# Editing a nanobody against a nickel superoxide dismutase maturation protease

The target was the nickel-type superoxide dismutase maturation protease of a Candidatus Saccharibacteria bacterium, possibly a single domain of it. All structures and binding changes here are a computer model's predictions, not observations.

Target sequence: MKKMLYIRRVVGKSMWPILDPEQVVLVMRKRRYREEDVVVILHDGKEKIKRIREEHRGRFDMRGDNPARSTDSRHFGLIEKSDIIGKVIWPRV

Starting nanobody, numbered sequentially along the chain: QVQLVESGGGLVQAGDSLRLSCAASGLDSDFYKLGWFRQAPGREREFVASIHIFNPLTYGTDSVKGRFAISRDNAKNTMYLQMNSLKPEDTAVYYCAALGPGKRSYRFRYWGQGTQVTVSS

Predicted structure:
């Protein structure tokens, strides 16, 4: 049985000022993810939090809201849906 | 139209406390955060602390950790910065700022005129 709801703590400033470092978020696994969703992804063995800029046939262009402090799809390319842990559902972003 | 007005600045001695206020008006329902920034002479404006408008979440920069506390009175649309154990390096103009509106706004875009805080040794 796969877990649907997660508590996570924000690390770093890639989503600042929308999300603060050390801020707690609730994350929910979804069947589908849409543009502008803030999501937690698994990349290089690490969980990262990013915003979906756009989707192309099941792959996602990920961006931090703070471009100067974000390593994202500008650097590592598109992310598969299977690498998305879930969508941030609280706080609303 | 959004207006942010700071008050409470002044000249104090090192070790003293001071409380800044930010009266905010014209905030639409899509504003996310209010924050304090400061700018010392010859330096770039730097973030100090922020508070969510609808959630009890606060965040403060490391240099003021444990000394400054941010709070908000929703009934008065007023944000406060309690500054304790002030040091000369806290000397700056302090600005109130608001994050919003817009889903893709990634910066504080509304600013007050600033209030001067001077901490002498």
């Amino acid at each position: 049985m796969k877990k649907m709801l997660y508590i996570r703590r924000v690390v770093g400033k890639s989503m600042w000022p929308i999300l603060d470092p050390e801020q707690v978020v609730l994350v929910m696994r979804k069947r589908r993810y849409r543009e502008e969703d803030v999501v937690v992804i698994l990349h290089d063995g690490k969980e990262k939090i990013k915003r979906i800029r756009e989707e192309h046939r099941g792959r996602f262009d990920m961006r931090g809201d703070n471009p100067a402090r974000s390593t994202d799809s500008r650097h590592f390319g598109l992310i598969e849906k299977s690498d998305i842990i879930g969508k941030v559902i609280w706080p609303r972003v | 139209q959004v207006q942010l007005v700071e008050s409470g600045g002044g000249l104090v001695q090192a070790g003293d406390s001071l409380r800044l206020s930010c009266a905010a008006s014209g905030l639409d329902s899509d504003f996310y955060k209010l924050g304090w920034f400061r700018q010392a002479p010859g330096r770039e404006r730097e973030f100090v602390a922020s508070i969510h408008i609808f959630n009890p979440l606060t965040y403060g920069t490391d240099s003021v950790k444990g000394r400054f506390a941010i709070s908000r009175d929703n009934a008065k649309n007023t944000m406060y910065l309690q500054m304790n154990s002030l040091k000369p390096e806290d000397t700056a103009v302090y600005y109130c700022a608001a994050l919003g509106p817009g889903k893709r706004s990634y910066r504080f875009r509304y600013w007050g005129q600033g209030t001067q805080v001077t901490v002498s040794s």

The starting binder sat over the target's W16–P21 loop. Its framework residues F37 and F47 lay against W16. In CDR1, Y32 touched I18, while K33 hydrogen-bonded to the P17 backbone and formed a salt bridge with D20. In CDR2, L57 met Q23 and W90, and Y59 met D20 and P21. In CDR3, L99 and F108 rested on P17, Y106 touched I18 and D65, and R104 paired with E36. Every edit below was made to the binder.

## Trial 1: K33Y, L99V, Y106R

K33 had bonded to the target's P17 and D20, L99 had rested on P17, and Y106 on I18 and D65. The predicted effect on binding was strongly unfavorable. No reliable pose emerged. Losing the lysine's salt bridge or shortening the leucine may have mattered, but the edits could not be separated.

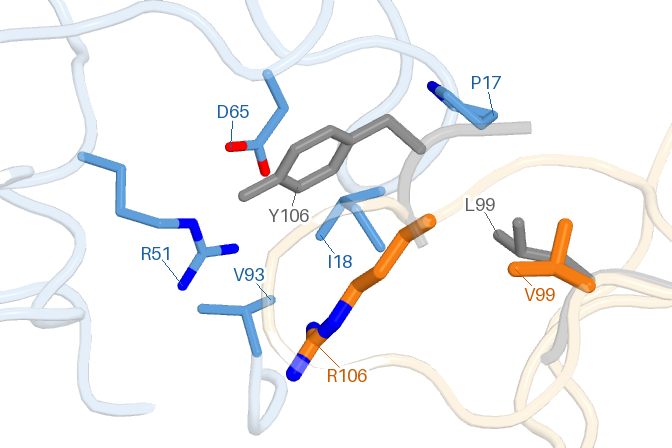
Y106R and L99V overlaid on the earlier pose near target P17, I18, R51 and D65, with old side chains gray, new ones orange and target residues blue. Dashes in these pictures mark polar contacts in a single prediction; a bond that most other predictions lack is treated as absent in the text.

## Trial 2: F31D

F31, in CDR1, had no lasting target contact. As for the consequences, modelled binding held. The pose shifted, D31 touched the target's R92, and K33 gained a hydrogen bond to the I18 backbone. However, L99 left P17 and R104 neared the target's similarly charged R34, so gains and losses may have cancelled. The edit was not kept.

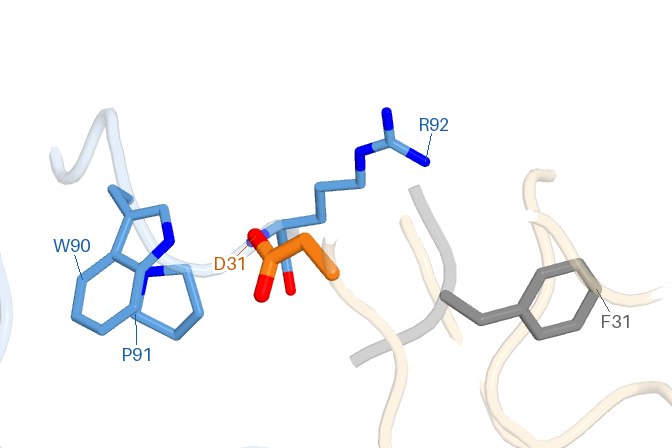
F31D near target W90, P91 and R92, with the old binder overlaid on the new pose.

## Trial 3: S50R, Y59T, F108W

S50 had grazed the target's D20, Y59 had covered D20 and P21, and F108 had touched P17. This variant was predicted to bind far worse. It had no dependable pose. Threonine offers much less surface than tyrosine, and the two enlarged side chains may have crowded the loop.

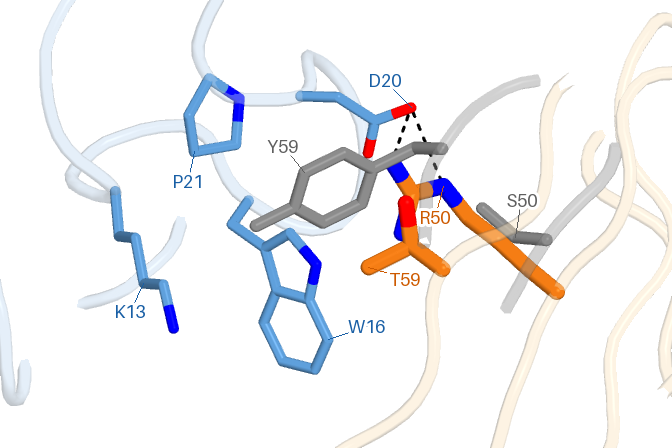
Y59T and S50R near target K13, W16, D20 and P21.

## Trial 4: L99M, F108L

Both original residues had pressed against the target's P17. The computed effect on binding was severely unfavorable. The model could not place the binder confidently. Both replacements were hydrophobic, which suggested that shape mattered too: a flat aromatic face suits a proline ring.

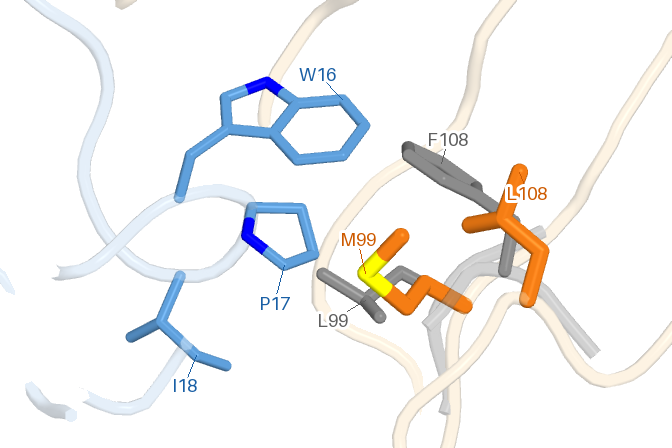
L99M and F108L overlaid on the earlier pose near target W16, P17 and I18.

## Trial 5: S105L

S105, in CDR3, had made no persistent target contact. With leucine there, predicted binding worsened sharply. No trustworthy pose remained, and the contacts did not explain why.

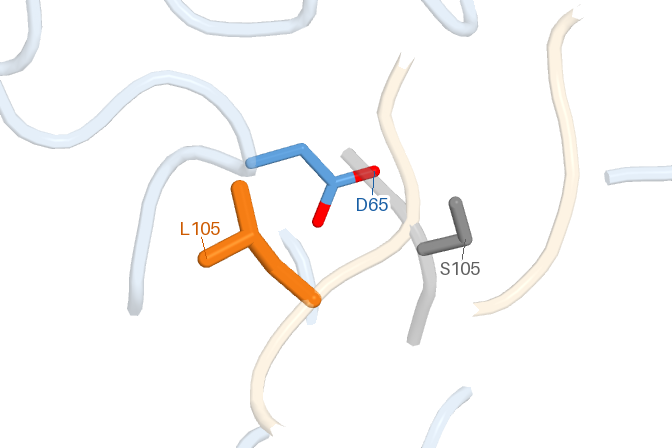
S105L overlaid on the earlier pose near target D65.

## Trial 6: L57P

L57 had leaned on the target's Q23 and W90. The proline variant was expected to bind better, and it became the best design so far.

P57 itself made no steady contact, but the pose moved. The binder's D30 formed a salt bridge with the target's R92, Y32 also met R92, and K33 bonded to the I18 backbone, while Y59 left P21 and L99 left P17. The benefit was probably indirect, perhaps because proline restricted the CDR2 backbone.

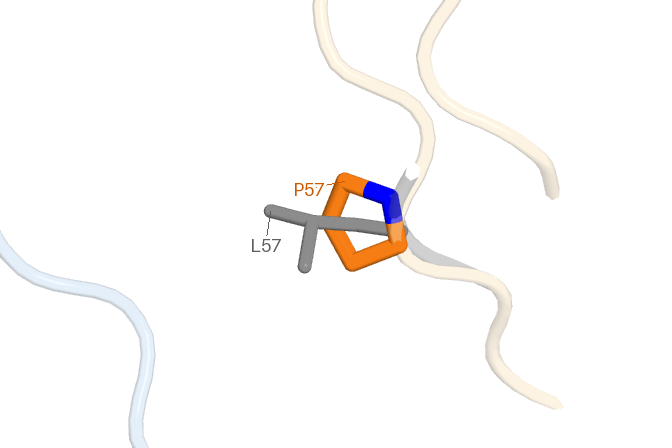
L57P, with the old binder overlaid on the new pose.

## Trial 7: H52I, P57F, P101L

H52 had hydrogen-bonded to the target's D20, while neither proline had a stable contact. The predicted effect was favorable, and all three edits were carried forward.

I52 settled against Q23, F57 spread across D20, E22 and Q23, and L101 brushed I18, R92 and V93. The pose shifted again: D30 and Y32 released R92, and Y32 instead lay on I18 and hydrogen-bonded to its backbone and to Q23. Even polar residues have carbon stretches that nonpolar side chains can cover, which may explain the gain, though no edit was isolated.

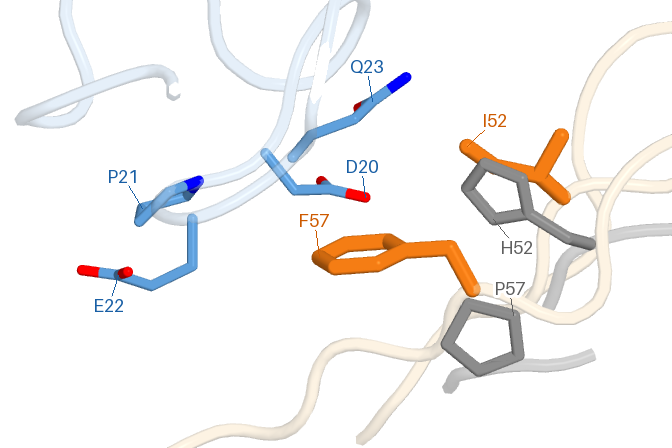
P57F and H52I near target D20, P21, E22 and Q23.

## Trial 8: F57L, Y59H, F108P

F57 had covered the target's D20, E22 and Q23, Y59 had covered W16, D20 and P21, and F108 had met P17. Modelled binding fell steeply against the best design so far. No credible pose was found. All three side chains had shrunk, plausibly stripping away too much contact surface.

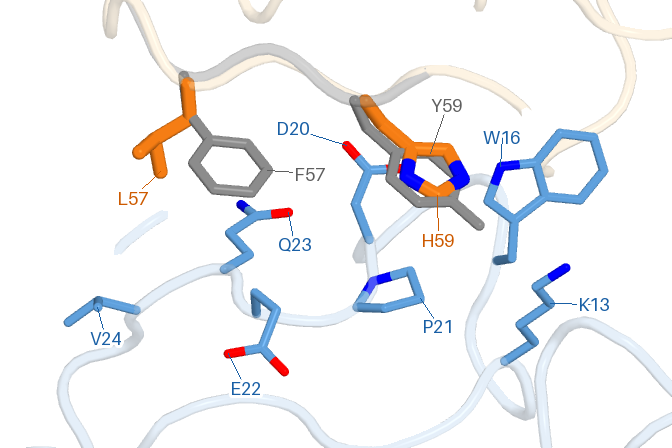
Y59H and F57L overlaid on the earlier pose near target W16 and D20–V24.

## Trial 9: Y59R, L101Y

Y59 had lain across the target's W16, D20 and P21, whereas L101 had only skimmed I18, R92 and V93. This variant was predicted to bind much worse. Its placement was uncertain. Arginine might pair with D20, yet it probably replaced the ring poorly against W16 and P21. The added bulk at 101 could also have contributed.

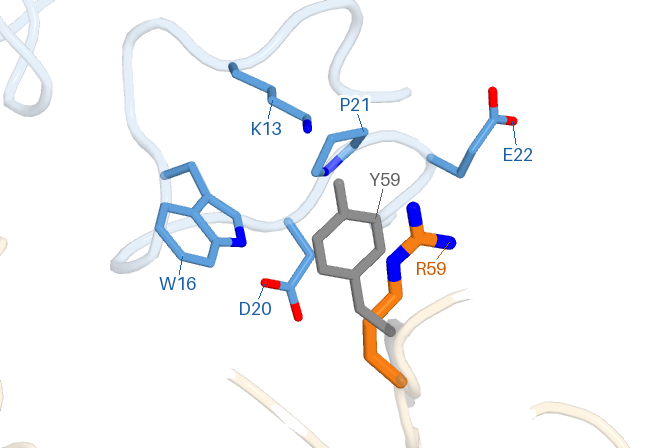
Y59R near target K13, W16, D20, P21 and E22.

## Trial 10: Y32H, F57Y, L101F

Y32 had bonded to the target's I18 backbone and Q23, and touched I18, P91 and V93. F57 had covered D20, E22 and Q23, and L101 had made only glancing contacts. The computed effect on binding was strongly unfavorable.

H32 kept its hold on I18 but lost Q23, P91 and V93. Y57 bonded to the Q23 backbone but left E22, and F101 met R92. Elsewhere, F37 and F108 gained contact with W16, but R104 lost salt bridges to E35 and E36. Histidine's shorter reach and those lost charge pairs were plausible causes.

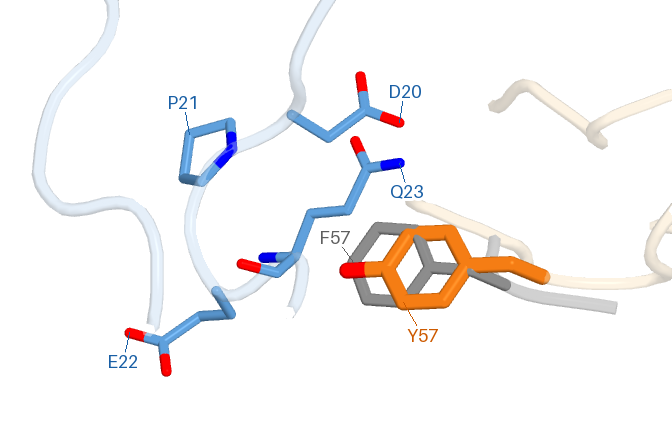
F57Y near target D20, P21, E22 and Q23.

## Trial 11: F54V, Y106R

F54, in CDR2, had no sustained contact. Y106 had touched the target's I18, R51 and D65 and hydrogen-bonded to E36. Predicted binding improved, and this became the best design so far.

V54 stayed clear of the target. R106 kept the tyrosine's neighbors and formed salt bridges with E36 and D65, which apparently outweighed having the positive R51 nearby. The contacts pointed to arginine, although it was not tested alone. Its presence in trial 1 showed how a loss can conceal an edit that is tolerated in another setting.

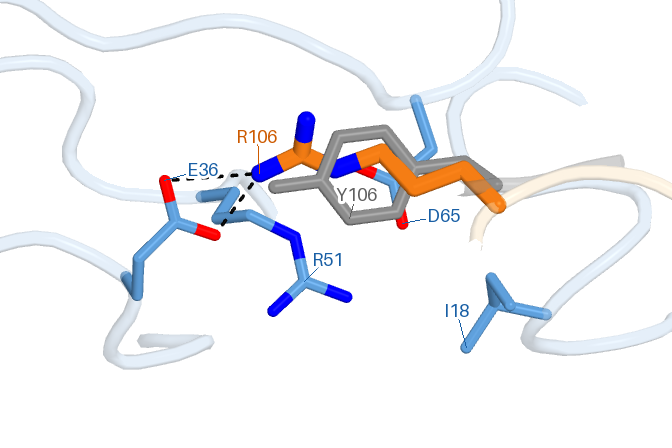
Y106R near target I18, E36, R51 and D65.

## Trial 12: R104K

By now R104 had no steady target contact. The lysine variant was expected to bind about equally well and was not kept. K104 touched the target's E36 without forming a salt bridge, perhaps adding little because R106 already paired with that acid.

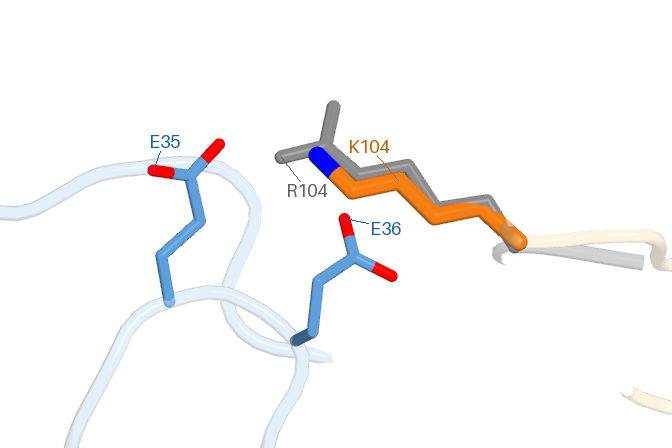
R104K near target E35 and E36.

## Trial 13: P56G, R107T

P56 had no regular contact, and R107 had just reached the target's P17. The predicted effect was essentially null, so neither edit was retained. G56 stayed away and T107 still grazed P17. The binder's N55 lost W90, apparently at little cost.

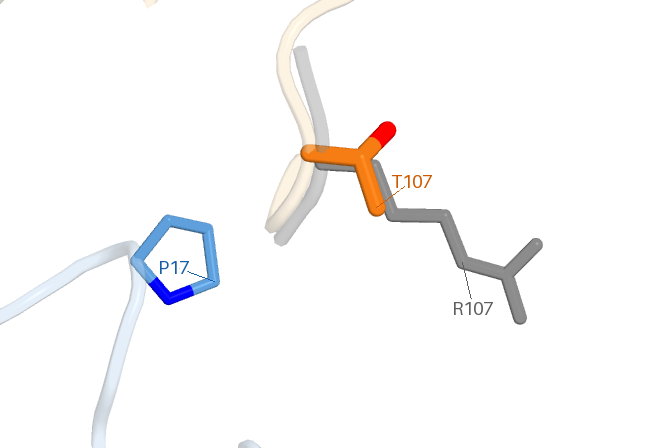
R107T near target P17.

## Trial 14: N55T, R109S

N55 had rested on the target's W90, and R109 had no lasting partner. Modelled binding held, and the variant was set aside. T55 only brushed W90 and S109 remained free, again suggesting that the W90 contact was peripheral.

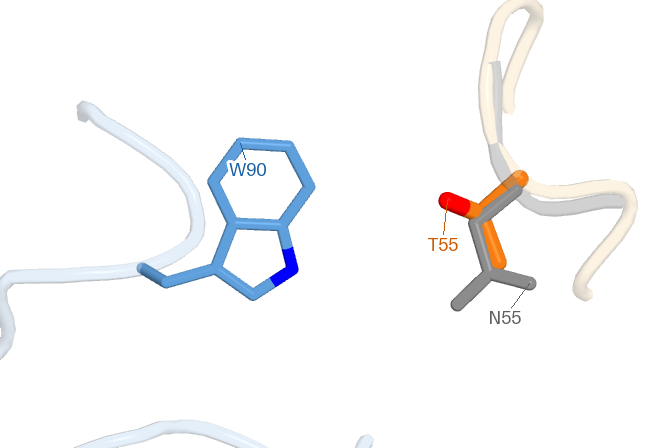
N55T near target W90.

## Trial 15: L99F, S105D

L99 had sat against the target's P17 and I18, while S105 had no stable contact. This variant was predicted to bind worse. F99 kept the same partners and D105 found none, but R106 no longer packed against D65. Either the larger ring or a new negative charge near the target's acids may have disturbed CDR3.

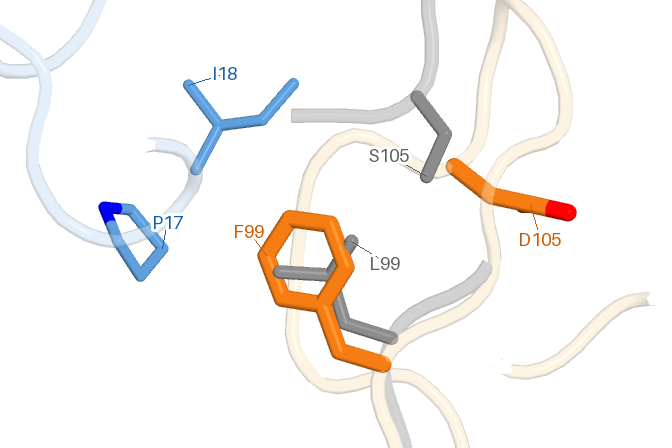
L99F and S105D with target P17 and I18.

## Trial 16: Y32W, Y59W

Y32 had bonded to the target's I18 backbone and Q23, and touched I18 and P91. Y59 had covered W16, D20 and P21. The computed effect on binding was unfavorable.

W59 kept those partners and added K13, and the binder's F31 met R92, but W32 had no steady contact left. That loss seemed the likelier cause, since tryptophan is bulkier and lacks tyrosine's hydroxyl.

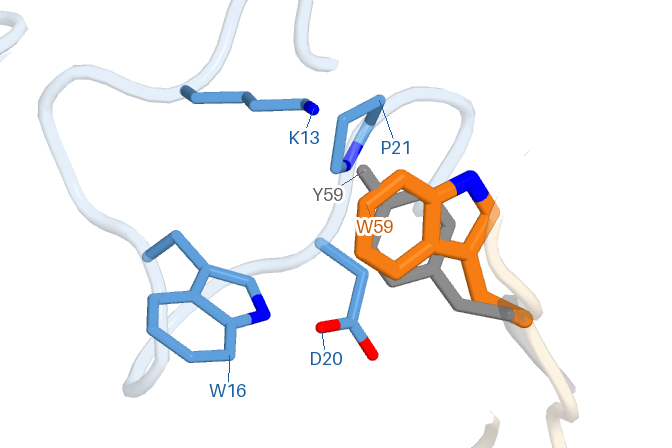
Y59W near target K13, W16, D20 and P21.

## Trial 17: K103S

K103, in CDR3, had no persistent target contact. Predicted binding held, and the edit was not adopted. S103 also stayed clear, so the lysine's charge probably mattered little.

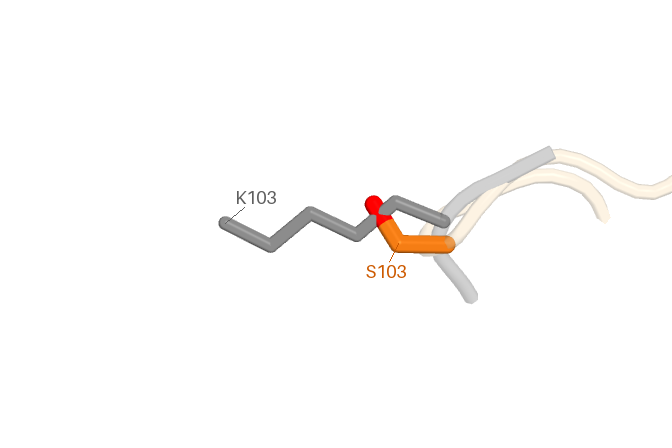
K103S in the binder's CDR3.

## Trial 18: P56G

P56 had no enduring target contact. With glycine as the only change, the variant was expected to bind about the same and was not kept. G56 found no partner and F57 lost contact with the target's D20. Proline's rigidity seemed dispensable here.

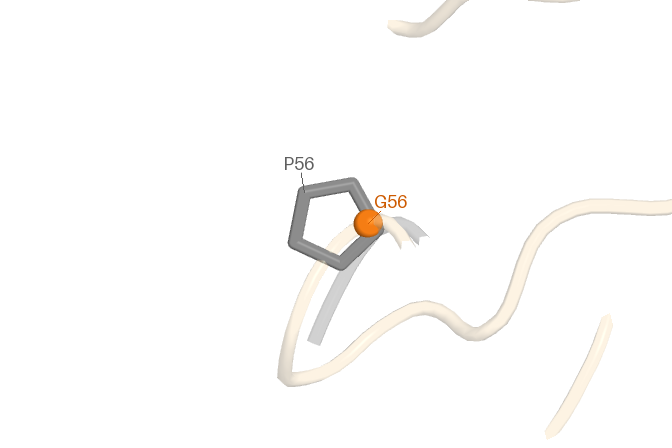
P56G in the binder's CDR2.

## Trial 19: R104H, R106W

R104 had no steady contact. R106 had touched the target's I18, R51 and D65, with salt bridges to E36 and D65. The predicted effect was heavily unfavorable. H104 made no contact, W106 touched only D65, and L99 lost I18. Removing positive charge beside the acidic patch was the likely reason, though the edits were not separated.

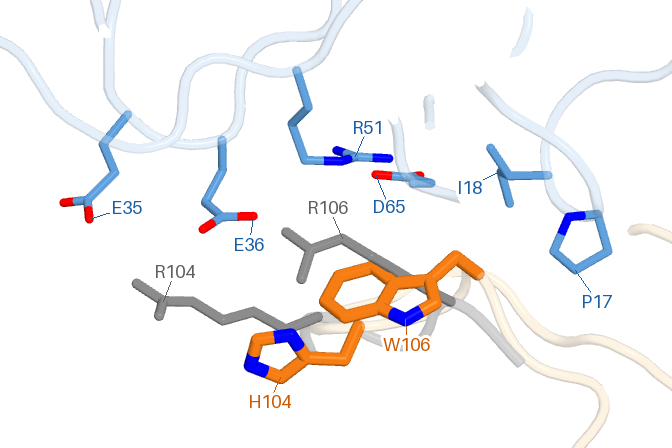
R106W and R104H near target I18, E35, E36, R51 and D65.

## What this target wants from a binder

The best design overall came from trial 11 and carried H52I, F54V, L57F, P101L and Y106R. It had a confidently modelled interface and was predicted to bind far better than the start.

Final sequence: QVQLVESGGGLVQAGDSLRLSCAASGLDSDFYKLGWFRQAPGREREFVASIIIVNPFTYGTDSVKGRFAISRDNAKNTMYLQMNSLKPEDTAVYYCAALGLGKRSRRFRYWGQGTQVTVSS

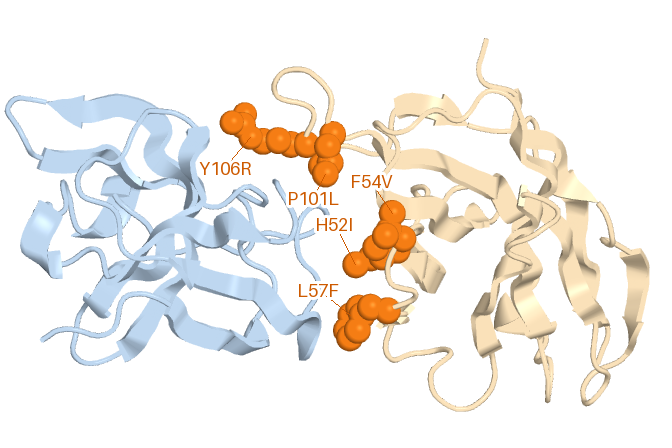
The final complex, with the target pale blue, the binder pale orange and side chains differing from the start as orange spheres.

The predictions favored a largely hydrophobic cover for the target's W16–P21 loop: binder F37 and F47 on W16, L99 on P17 and I18, F108 on P17, and an aromatic ring at 59 across W16, D20 and P21. Nonpolar I52 and F57 extended that cover to Q23.

The favored polar anchors were the binder's Y32, bonding to the I18 backbone and Q23, K33, holding the P17 backbone and D20, and R106, bridging E36 and D65. Binder positions 55, 56, 103, 107 and 109 tolerated the substitutions tried.

The predictions argued against replacing Y32, K33, L99 or F108, putting threonine, histidine or arginine at 59, or exchanging R106 for tryptophan, although all that evidence came from combined edits. They also disfavored leucine at 105, where even a residue with no steady target contact could not be changed freely.